User: An isoleucine on a helix near the N-terminus marks this site on a putative pterin-4-alpha-carbinolamine dehydratase from a Candidatus Woesearchaeota archaeon. How does my nanobody meet it?

Target: MMEHLSIKEIHDRLAELEGWEMHGSEIVKDFEFEDSKKAIEFANKVAEEAERQHHHPSINIRYNKVMITLTTHDANGLTYMDFKLARVIEQLV

Starting nanobody: EVQLVESGGGLVQPGGSLTLSCAASGFTFSDSHMAWYRQAPGKKRELVAGISTGGITFYMDSVKGRFTISRDNAKNSVYLQMNSLRAEDTAVYYCATDDPDSEEDTVVWGQGTLVTVSS

Co-folded model of the target and the binder:
């Protein structure tokens, strides 16, 4: 069972990301694409990486927008896995 | 022994303000990140605001512009100024720091202080 990150680690990891919002025990980012096809392509890439890392975000698709939410339920908060996946997701845009 | 003692909670009307204080002892305060968390009934404890050793702050998105975390290293104290309070801010607020002796990045908590926002 994973433990949530320390205060210092959350602070440092958030500073390394851009555009991710902290929502208490989660981090969230909205991505916007040219059209719905591009949004679905992105969501599929995210899902593939989630399987590779064995860590799964919430993926919400609305037309050309994708909202990604990351948290670690077993830890009741944020862990290294959340930030690791967030960094890779940024590269899939 | 690490001790964190919160104070300043109470009953306040929507739109009101409160200042929470946390007196810290038992560790080198100036070398520690400090934070405020809160927990409303039936909800997960959530990180509200944090402040680094050098005074760099961060906030959960819903409190940005309304809450201000600050620290006074000479008094071993951390503060949370809460303005424009809303009903959803009702919670027990906890002062927190990283356990200096923990190998597993354990967070140490105070006893909490209750903030109730109600008309």
């Amino acid at each position: 069972m994973m433990e949530h990150l320390s205060i210092k680690e959350i602070h440092d990891r958030l500073a390394e990301l851009e555009g991710w919002e902290m929502h208490g025990s989660e981090i969230v980012k909205d991505f916007e694409f040219e059209d719905s096809k591009k949004a679905i392509e992105f969501a599929n890439k995210v899902a593939e990486e989630a399987e590779r890392q064995h860590h799964h975000p919430s993926i919400n698709i609305r037309y050309n927008k994708v909202m990604i939410t990351l948290t670690t339920h077993d830890a009741n908060g944020l862990t290294y896995m959340d930030f690791k996946l967030a960094r890779v997701i940024e590269q899939l845009v | 022994e690490v001790q964190l003692v919160e104070s300043g909670g109470g009953l306040v009307q929507p739109g009101g303000s409160l200042t929470l204080s946390c007196a810290a002892s038992g560790f080198t305060f100036s070398d520690s990140h400090m934070a405020w968390y809160r927990q409303a009934p039936g909800k997960k404890r959530e990180l509200v605001a944090g402040i680094s050793t050098g005074g760099i702050t961060f906030y959960m998105d819903s409190v940005k512009g309304r809450f201000t975390i600050s620290r006074d290293n000479a008094k071993n104290s951390v503060y949370l100024q809460m303005n424009s309070l809303r009903a959803e801010d009702t919670a027990v607020y906890y002062c927190a720091t990283d356990d200096p002796d923990s190998e597993e990045d354990t967070v140490v908590w105070g006893q909490g202080t209750l903030v109730t926002v109600s008309s």

Advisor: That residue, target Ile7, lies against the nanobody's His33, Ala35, Tyr37, Asp98 and Val107, numbered sequentially rather than by an antibody scheme. Nearby, CDR2 covers target His11, Leu14 and Met22. All structures and binding outcomes here are predictions, with no measurements behind them.

User: Taking that nanobody as the parent, what about glutamate in place of His33, glutamine in place of Phe58 and threonine in place of Ala96?

Advisor: Predicted binding is sharply reduced, so the parent stays. His33 in CDR1 rests on target Ile7, Lys8 and His11, Phe58 in CDR2 covers target His11, Leu14 and Met22, and Ala96 in CDR3 grazes target Ile7. The variant cannot be placed reliably. Losing two rings may cost packing, but no single substitution can be blamed.

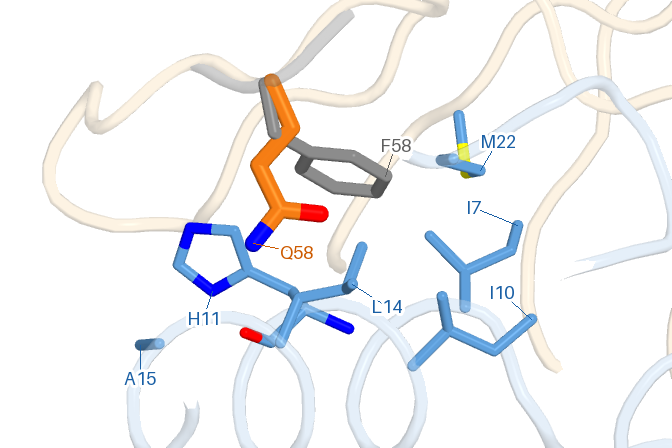
Glutamine (orange) in place of Phe58 (gray), overlaid on the parent's pose, with target His11, Leu14 and Met22 in blue. Each close-up shows one of several predicted models, with close polar atoms joined by dashes; the text goes by what most predictions agree on, which may be fewer bonds.

User: And serine in place of Ile56, with tyrosine in place of both Phe58 and Asp101?

Advisor: Computed binding goes up greatly, and this becomes the parent. Tyr58 keeps the contact with target Leu14 and adds a hydrogen bond to the backbone of target Trp20, plausibly through its hydroxyl. Ser56 gives up isoleucine's packing against target His11, while position 101 makes no lasting contact either way. The nanobody also shifts: His33 hydrogen-bonds to target His11, Lys44 reaches target His23 and Gly24, and Ala35 leaves target Ile7. The gain belongs to the substitutions as a group.

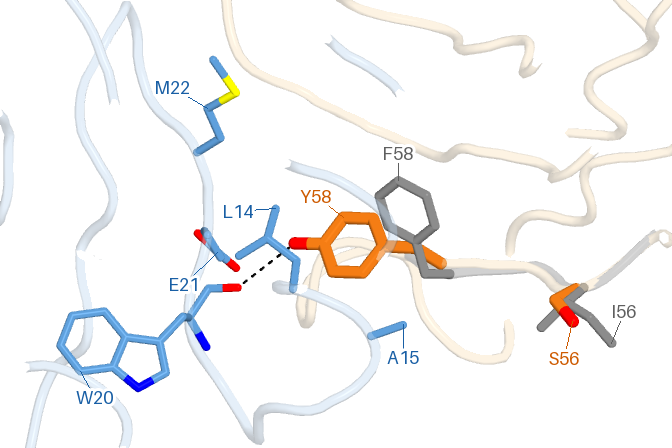
Tyrosine in place of Phe58 and serine in place of Ile56, overlaid in the new pose near target Leu14, Trp20 and Met22.

User: What does asparagine in place of Asp105 do?

Advisor: Predicted binding is improved, and the substitution is carried forward. In CDR3, Asp105 lies against target Leu5 and Ser6, with its negative charge close to target Glu9. Asparagine keeps that packing, removes the likely repulsion and hydrogen-bonds to the backbone of target His4, something its amide is well equipped to do.

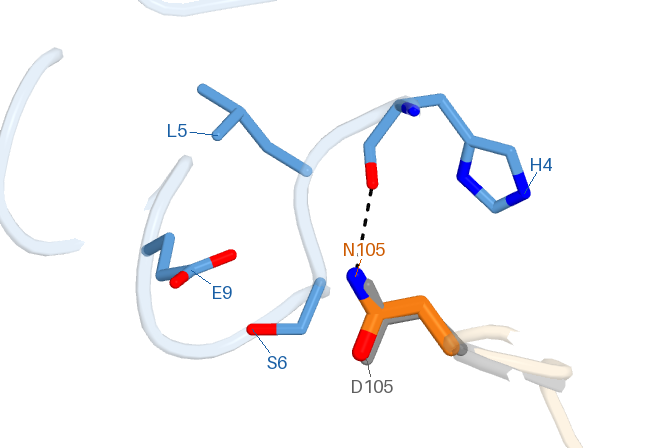
Asparagine in place of Asp105, beside target His4, Leu5, Ser6 and Glu9.

User: How about arginine in place of His33?

Advisor: Computed binding goes down steeply. The parent's histidine sits against target Lys8 and His11, whereas the variant has no dependable bound arrangement. Arginine may be too long here, and it would bring a positive charge near that lysine.

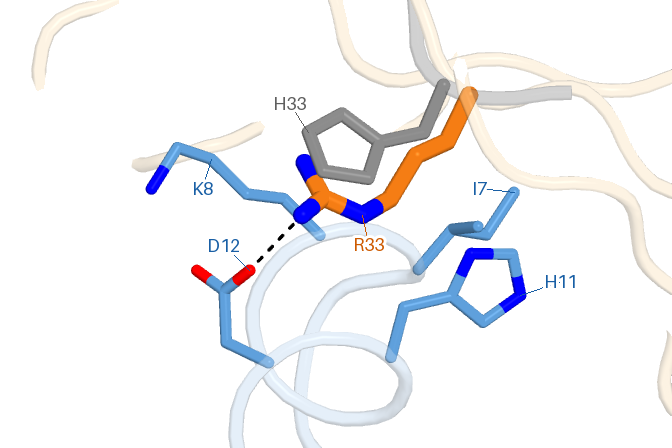
Arginine in place of His33, with target Ile7, Lys8, His11 and Asp12.

User: Suppose a round combines valine in place of Ser52, asparagine in place of Tyr58 and valine in place of Ala96.

Advisor: Predicted binding is greatly reduced. Ser52 only brushes target His11, as Ala96 does target Ile7, while Tyr58 supplies packing and a hydrogen bond. Losing the tyrosine is a plausible cause, but no trustworthy complex emerges, and either valine could contribute.

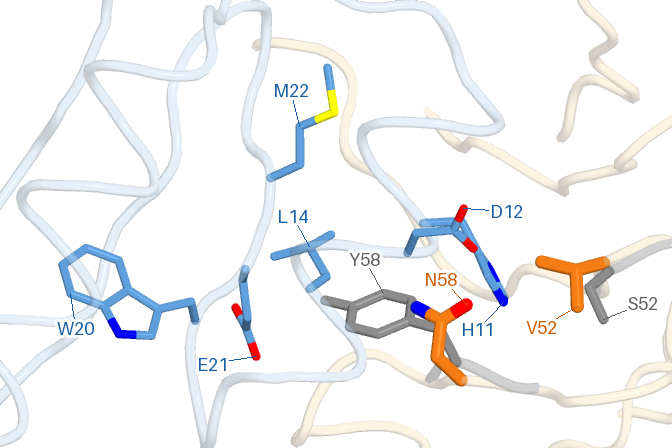
Asparagine in place of Tyr58 and valine in place of Ser52, overlaid on the parent's pose near target His11, Leu14 and Trp20.

User: What about histidine in place of Gly50, methionine in place of Ala96 and glutamate in place of Asp98?

Advisor: Together they send computed binding far down, leaving the nanobody's position uncertain. In the parent, Asp98 in CDR3 hydrogen-bonds to the backbone of target Ile7 and Lys8, a geometry the longer glutamate may miss. Gly50 and Ala96 lightly touch target His11 and Ile7 respectively, so added bulk there could also interfere.

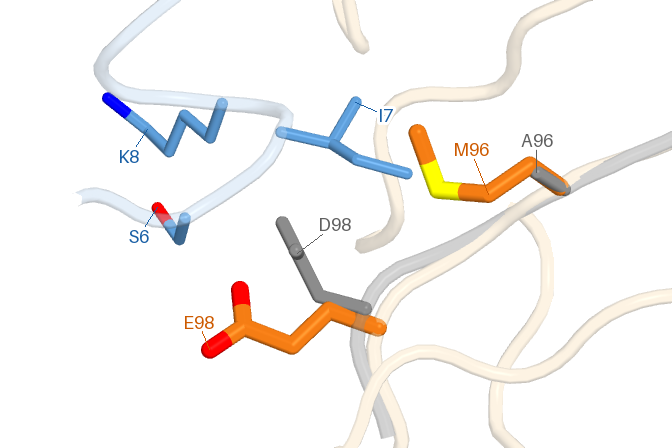
Glutamate in place of Asp98 and methionine in place of Ala96, overlaid on the parent's pose by target Ser6, Ile7 and Lys8.

User: And glycine in place of Val107?

Advisor: Predicted binding is heavily reduced. This CDR3 valine makes a hydrophobic contact with target Ile7, and without it no convincing complex forms in the model. Glycine probably leaves the isoleucine less covered and may also loosen the loop.

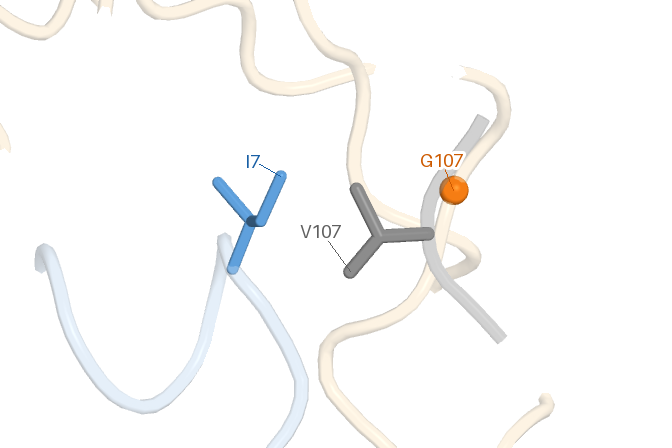
Glycine in place of Val107, overlaid on the parent's pose beside target Ile7.

User: How does leucine in place of Tyr58 fare?

Advisor: Predicted binding is essentially unchanged, and the parent keeps tyrosine. Leucine loses the hydrogen bond to target Trp20 but lies against target His11 and Leu14. Elsewhere, the nanobody's Glu46 hydrogen-bonds to target His23, and its Ser56 backbone to target His11. These contacts may offset the loss.

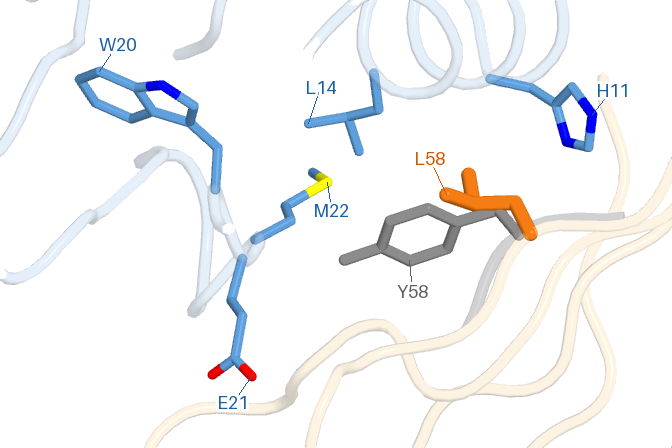
Leucine in place of Tyr58, with target His11, Leu14 and Trp20.

User: What happens with isoleucine in place of Asn105?

Advisor: Computed binding holds about level, so Asn105 stays. The hydrogen bond to the backbone of target His4 disappears, but isoleucine lies along the target from Glu3 to Ser6, and its own backbone bonds to that glutamate. The Ser56 backbone also bonds to target His11. One grip on the target's N-terminal loop seems to replace another.

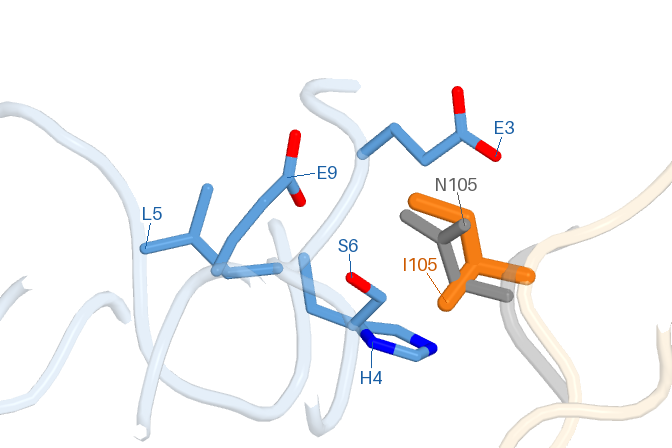
Isoleucine in place of Asn105, alongside target Glu3, His4, Leu5 and Ser6.

User: Consider lysine in place of Tyr58, arginine in place of Glu104 and tryptophan in place of Val107.

Advisor: Predicted binding is much reduced, with no reliable placement. Lysine would put a charge where tyrosine meets the target's nonpolar Leu14, and tryptophan may overfill valine's space beside target Ile7. Glu104 only skims target Glu3 and His4. This round cannot separate the effects.

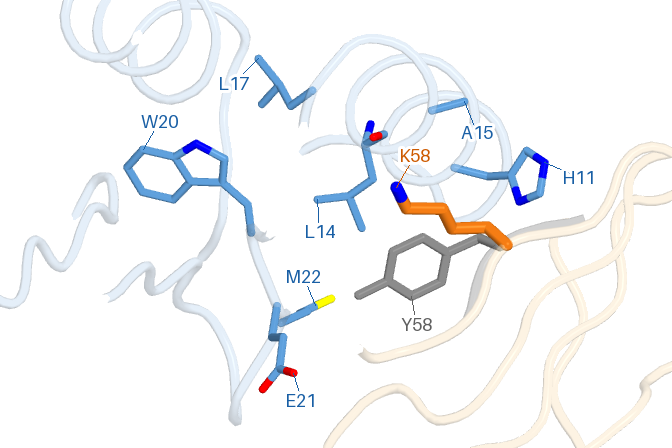
Lysine in place of Tyr58, overlaid on the parent's pose near target His11, Leu14 and Trp20.

User: Within CDR2, what about arginine in place of Gly50, leucine in place of Ile51 and glutamine in place of Ser56?

Advisor: Computed binding goes down a long way. All three positions lie near target His11: in the current parent, Ser56 hydrogen-bonds to it and the others make glancing contact. The variant's contacts are uncertain, though crowding around that histidine is a reasonable guess.

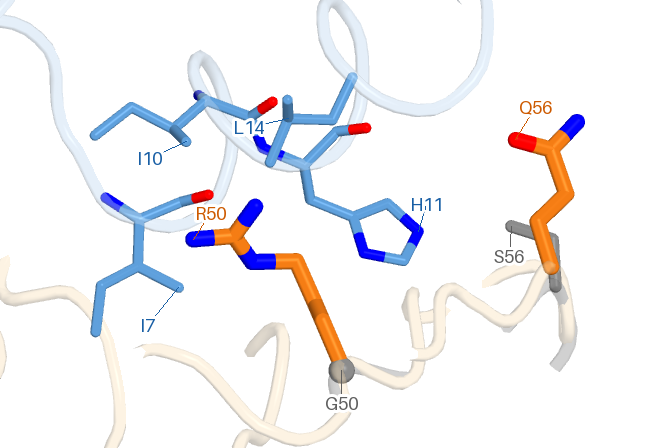
Arginine in place of Gly50 and glutamine in place of Ser56, overlaid on the parent's pose by target Ile7, His11 and Leu14.

User: And methionine in place of Asn105?

Advisor: Predicted binding is strongly reduced. Methionine still touches target Leu5 and Ser6 but loses the bond to the backbone of target His4. Asparagine and isoleucine each make a hydrogen bond to this loop, which suggests that an uncharged side chain alone is insufficient. The contacts don't fully explain so large a drop.

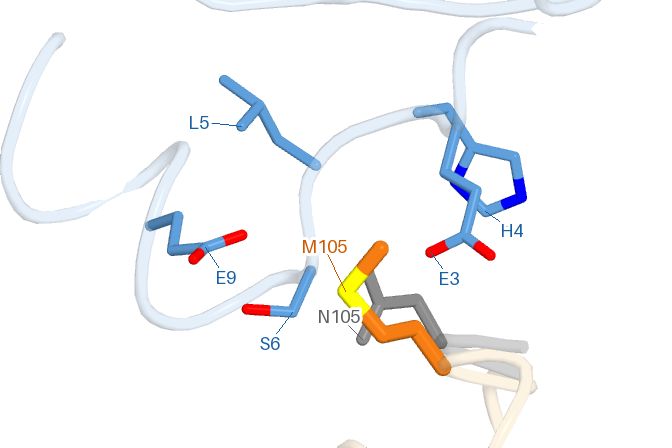
Methionine in place of Asn105, near target His4, Leu5 and Ser6.

User: What comes of tyrosine in place of Asp98?

Advisor: Computed binding goes down drastically, and the model finds no settled fit. Aspartate nestles against target Ser6 and Ile7 while bonding to the backbone of target Ile7 and Lys8. A short carboxylate suits the free backbone NH groups at the start of a helix, and a bulky ring probably cannot take over that role.

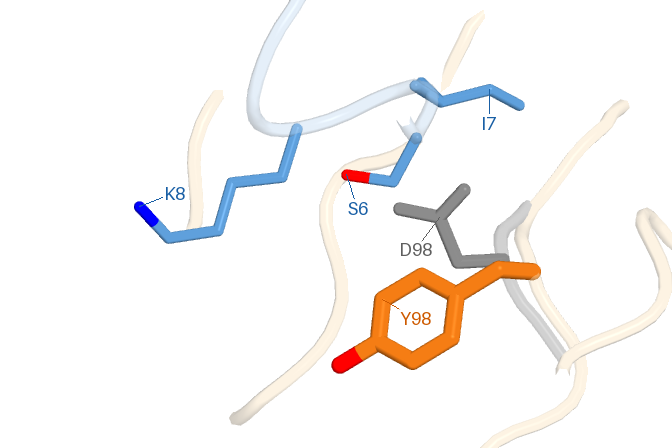
Tyrosine in place of Asp98, overlaid on the parent's pose at target Ser6, Ile7 and Lys8.

User: How about phenylalanine in place of Tyr58, valine in place of Thr97 and histidine in place of Asn105?

Advisor: This round leaves predicted binding greatly reduced. Phe58 covers target His11, Leu14 and Met22 but lacks the bond to target Trp20. His105 retains only target Ser6, and Val97, like threonine, just grazes target Ile7. The nanobody also loses Met60 packing and an Asp61 backbone hydrogen bond, both with target Glu21. These losses may add up.

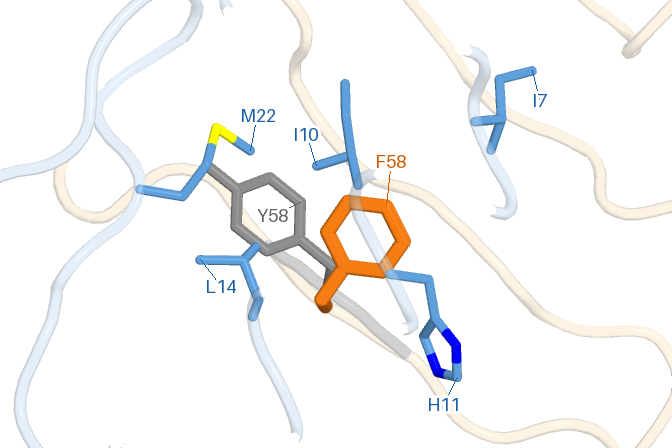
Phenylalanine in place of Tyr58, overlaid in the new pose with target His11, Leu14 and Met22.

User: What about threonine in place of Tyr58?

Advisor: Computed binding goes down. Threonine touches target His11 and Ala15, giving up both Leu14 and the Trp20 backbone on the target. Since leucine manages without that hydrogen bond, the lost hydrophobic contact is the likelier cause.

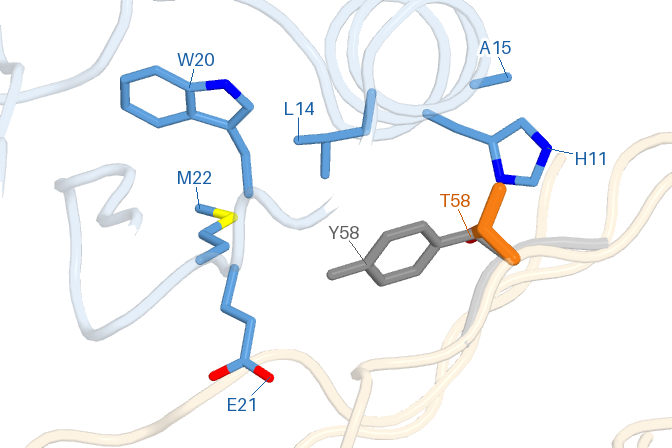
Threonine in place of Tyr58, with target His11, Leu14, Ala15 and Trp20.

User: And leucine in place of Thr97?

Advisor: Predicted binding is severely reduced, with no clear bound position. Thr97 hardly reaches target Ile7, so direct contacts don't explain this. Leucine might disturb the base of CDR3 and displace the neighbouring Asp98.

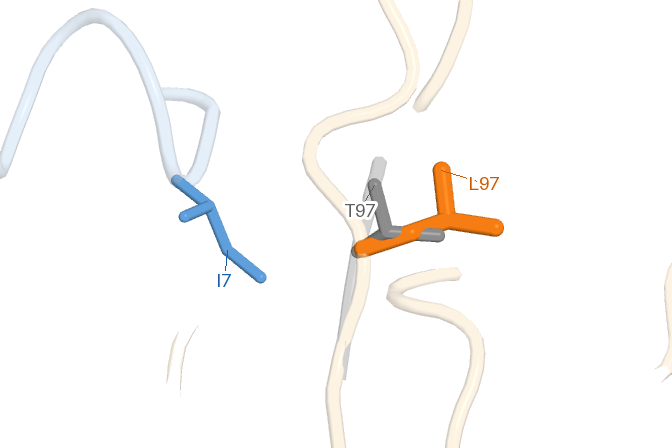
Leucine in place of Thr97, overlaid on the parent's pose near target Ile7.

User: Which design comes out best overall?

Advisor: The parent from the third round, whose predicted binding is greatly improved over the start. It carries Ser56, Tyr58, Tyr101 and Asn105.

Its sequence: EVQLVESGGGLVQPGGSLTLSCAASGFTFSDSHMAWYRQAPGKKRELVAGISTGGSTYYMDSVKGRFTISRDNAKNSVYLQMNSLRAEDTAVYYCATDDPYSEENTVVWGQGTLVTVSS

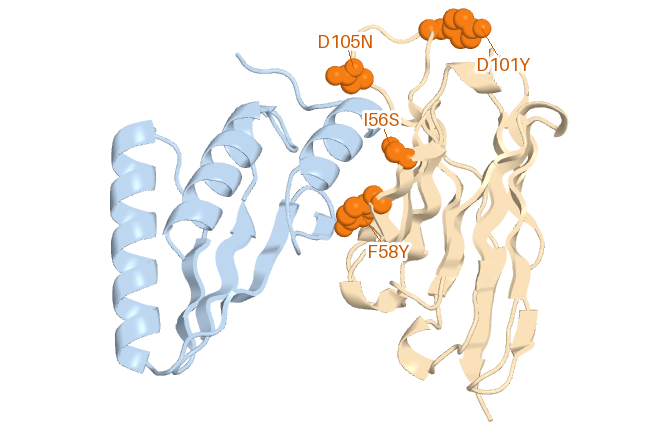
The whole final complex, with the target pale blue, the nanobody pale orange and side chains that differ from the start as orange spheres.

User: So what does this target want from a binder?

Advisor: The predictions favor a close fit around the start of the target's helix: the short, acidic Asp98 for its backbone, the compact, hydrophobic Val107 against target Ile7, and the His33 ring against target Lys8 and His11.

At binder position 58, they favor tyrosine or leucine reaching target Leu14. At 105, they favor asparagine or isoleucine, both uncharged and hydrogen-bonded to the target's N-terminal loop. Ser56 offers a small polar partner for target His11, though its contribution is never isolated. Neither is the framework's, where Arg45 and Leu47 pair backbones with target Gly24 and Met22, and Lys44 forms a salt bridge with target Glu26.

On the binder, the predictions argue against arginine at 33, threonine at 58, leucine at 97, tyrosine at 98, aspartate or methionine at 105, and glycine at 107. Larger residues at 50 and 96 also look risky, although that evidence comes only from combined substitutions.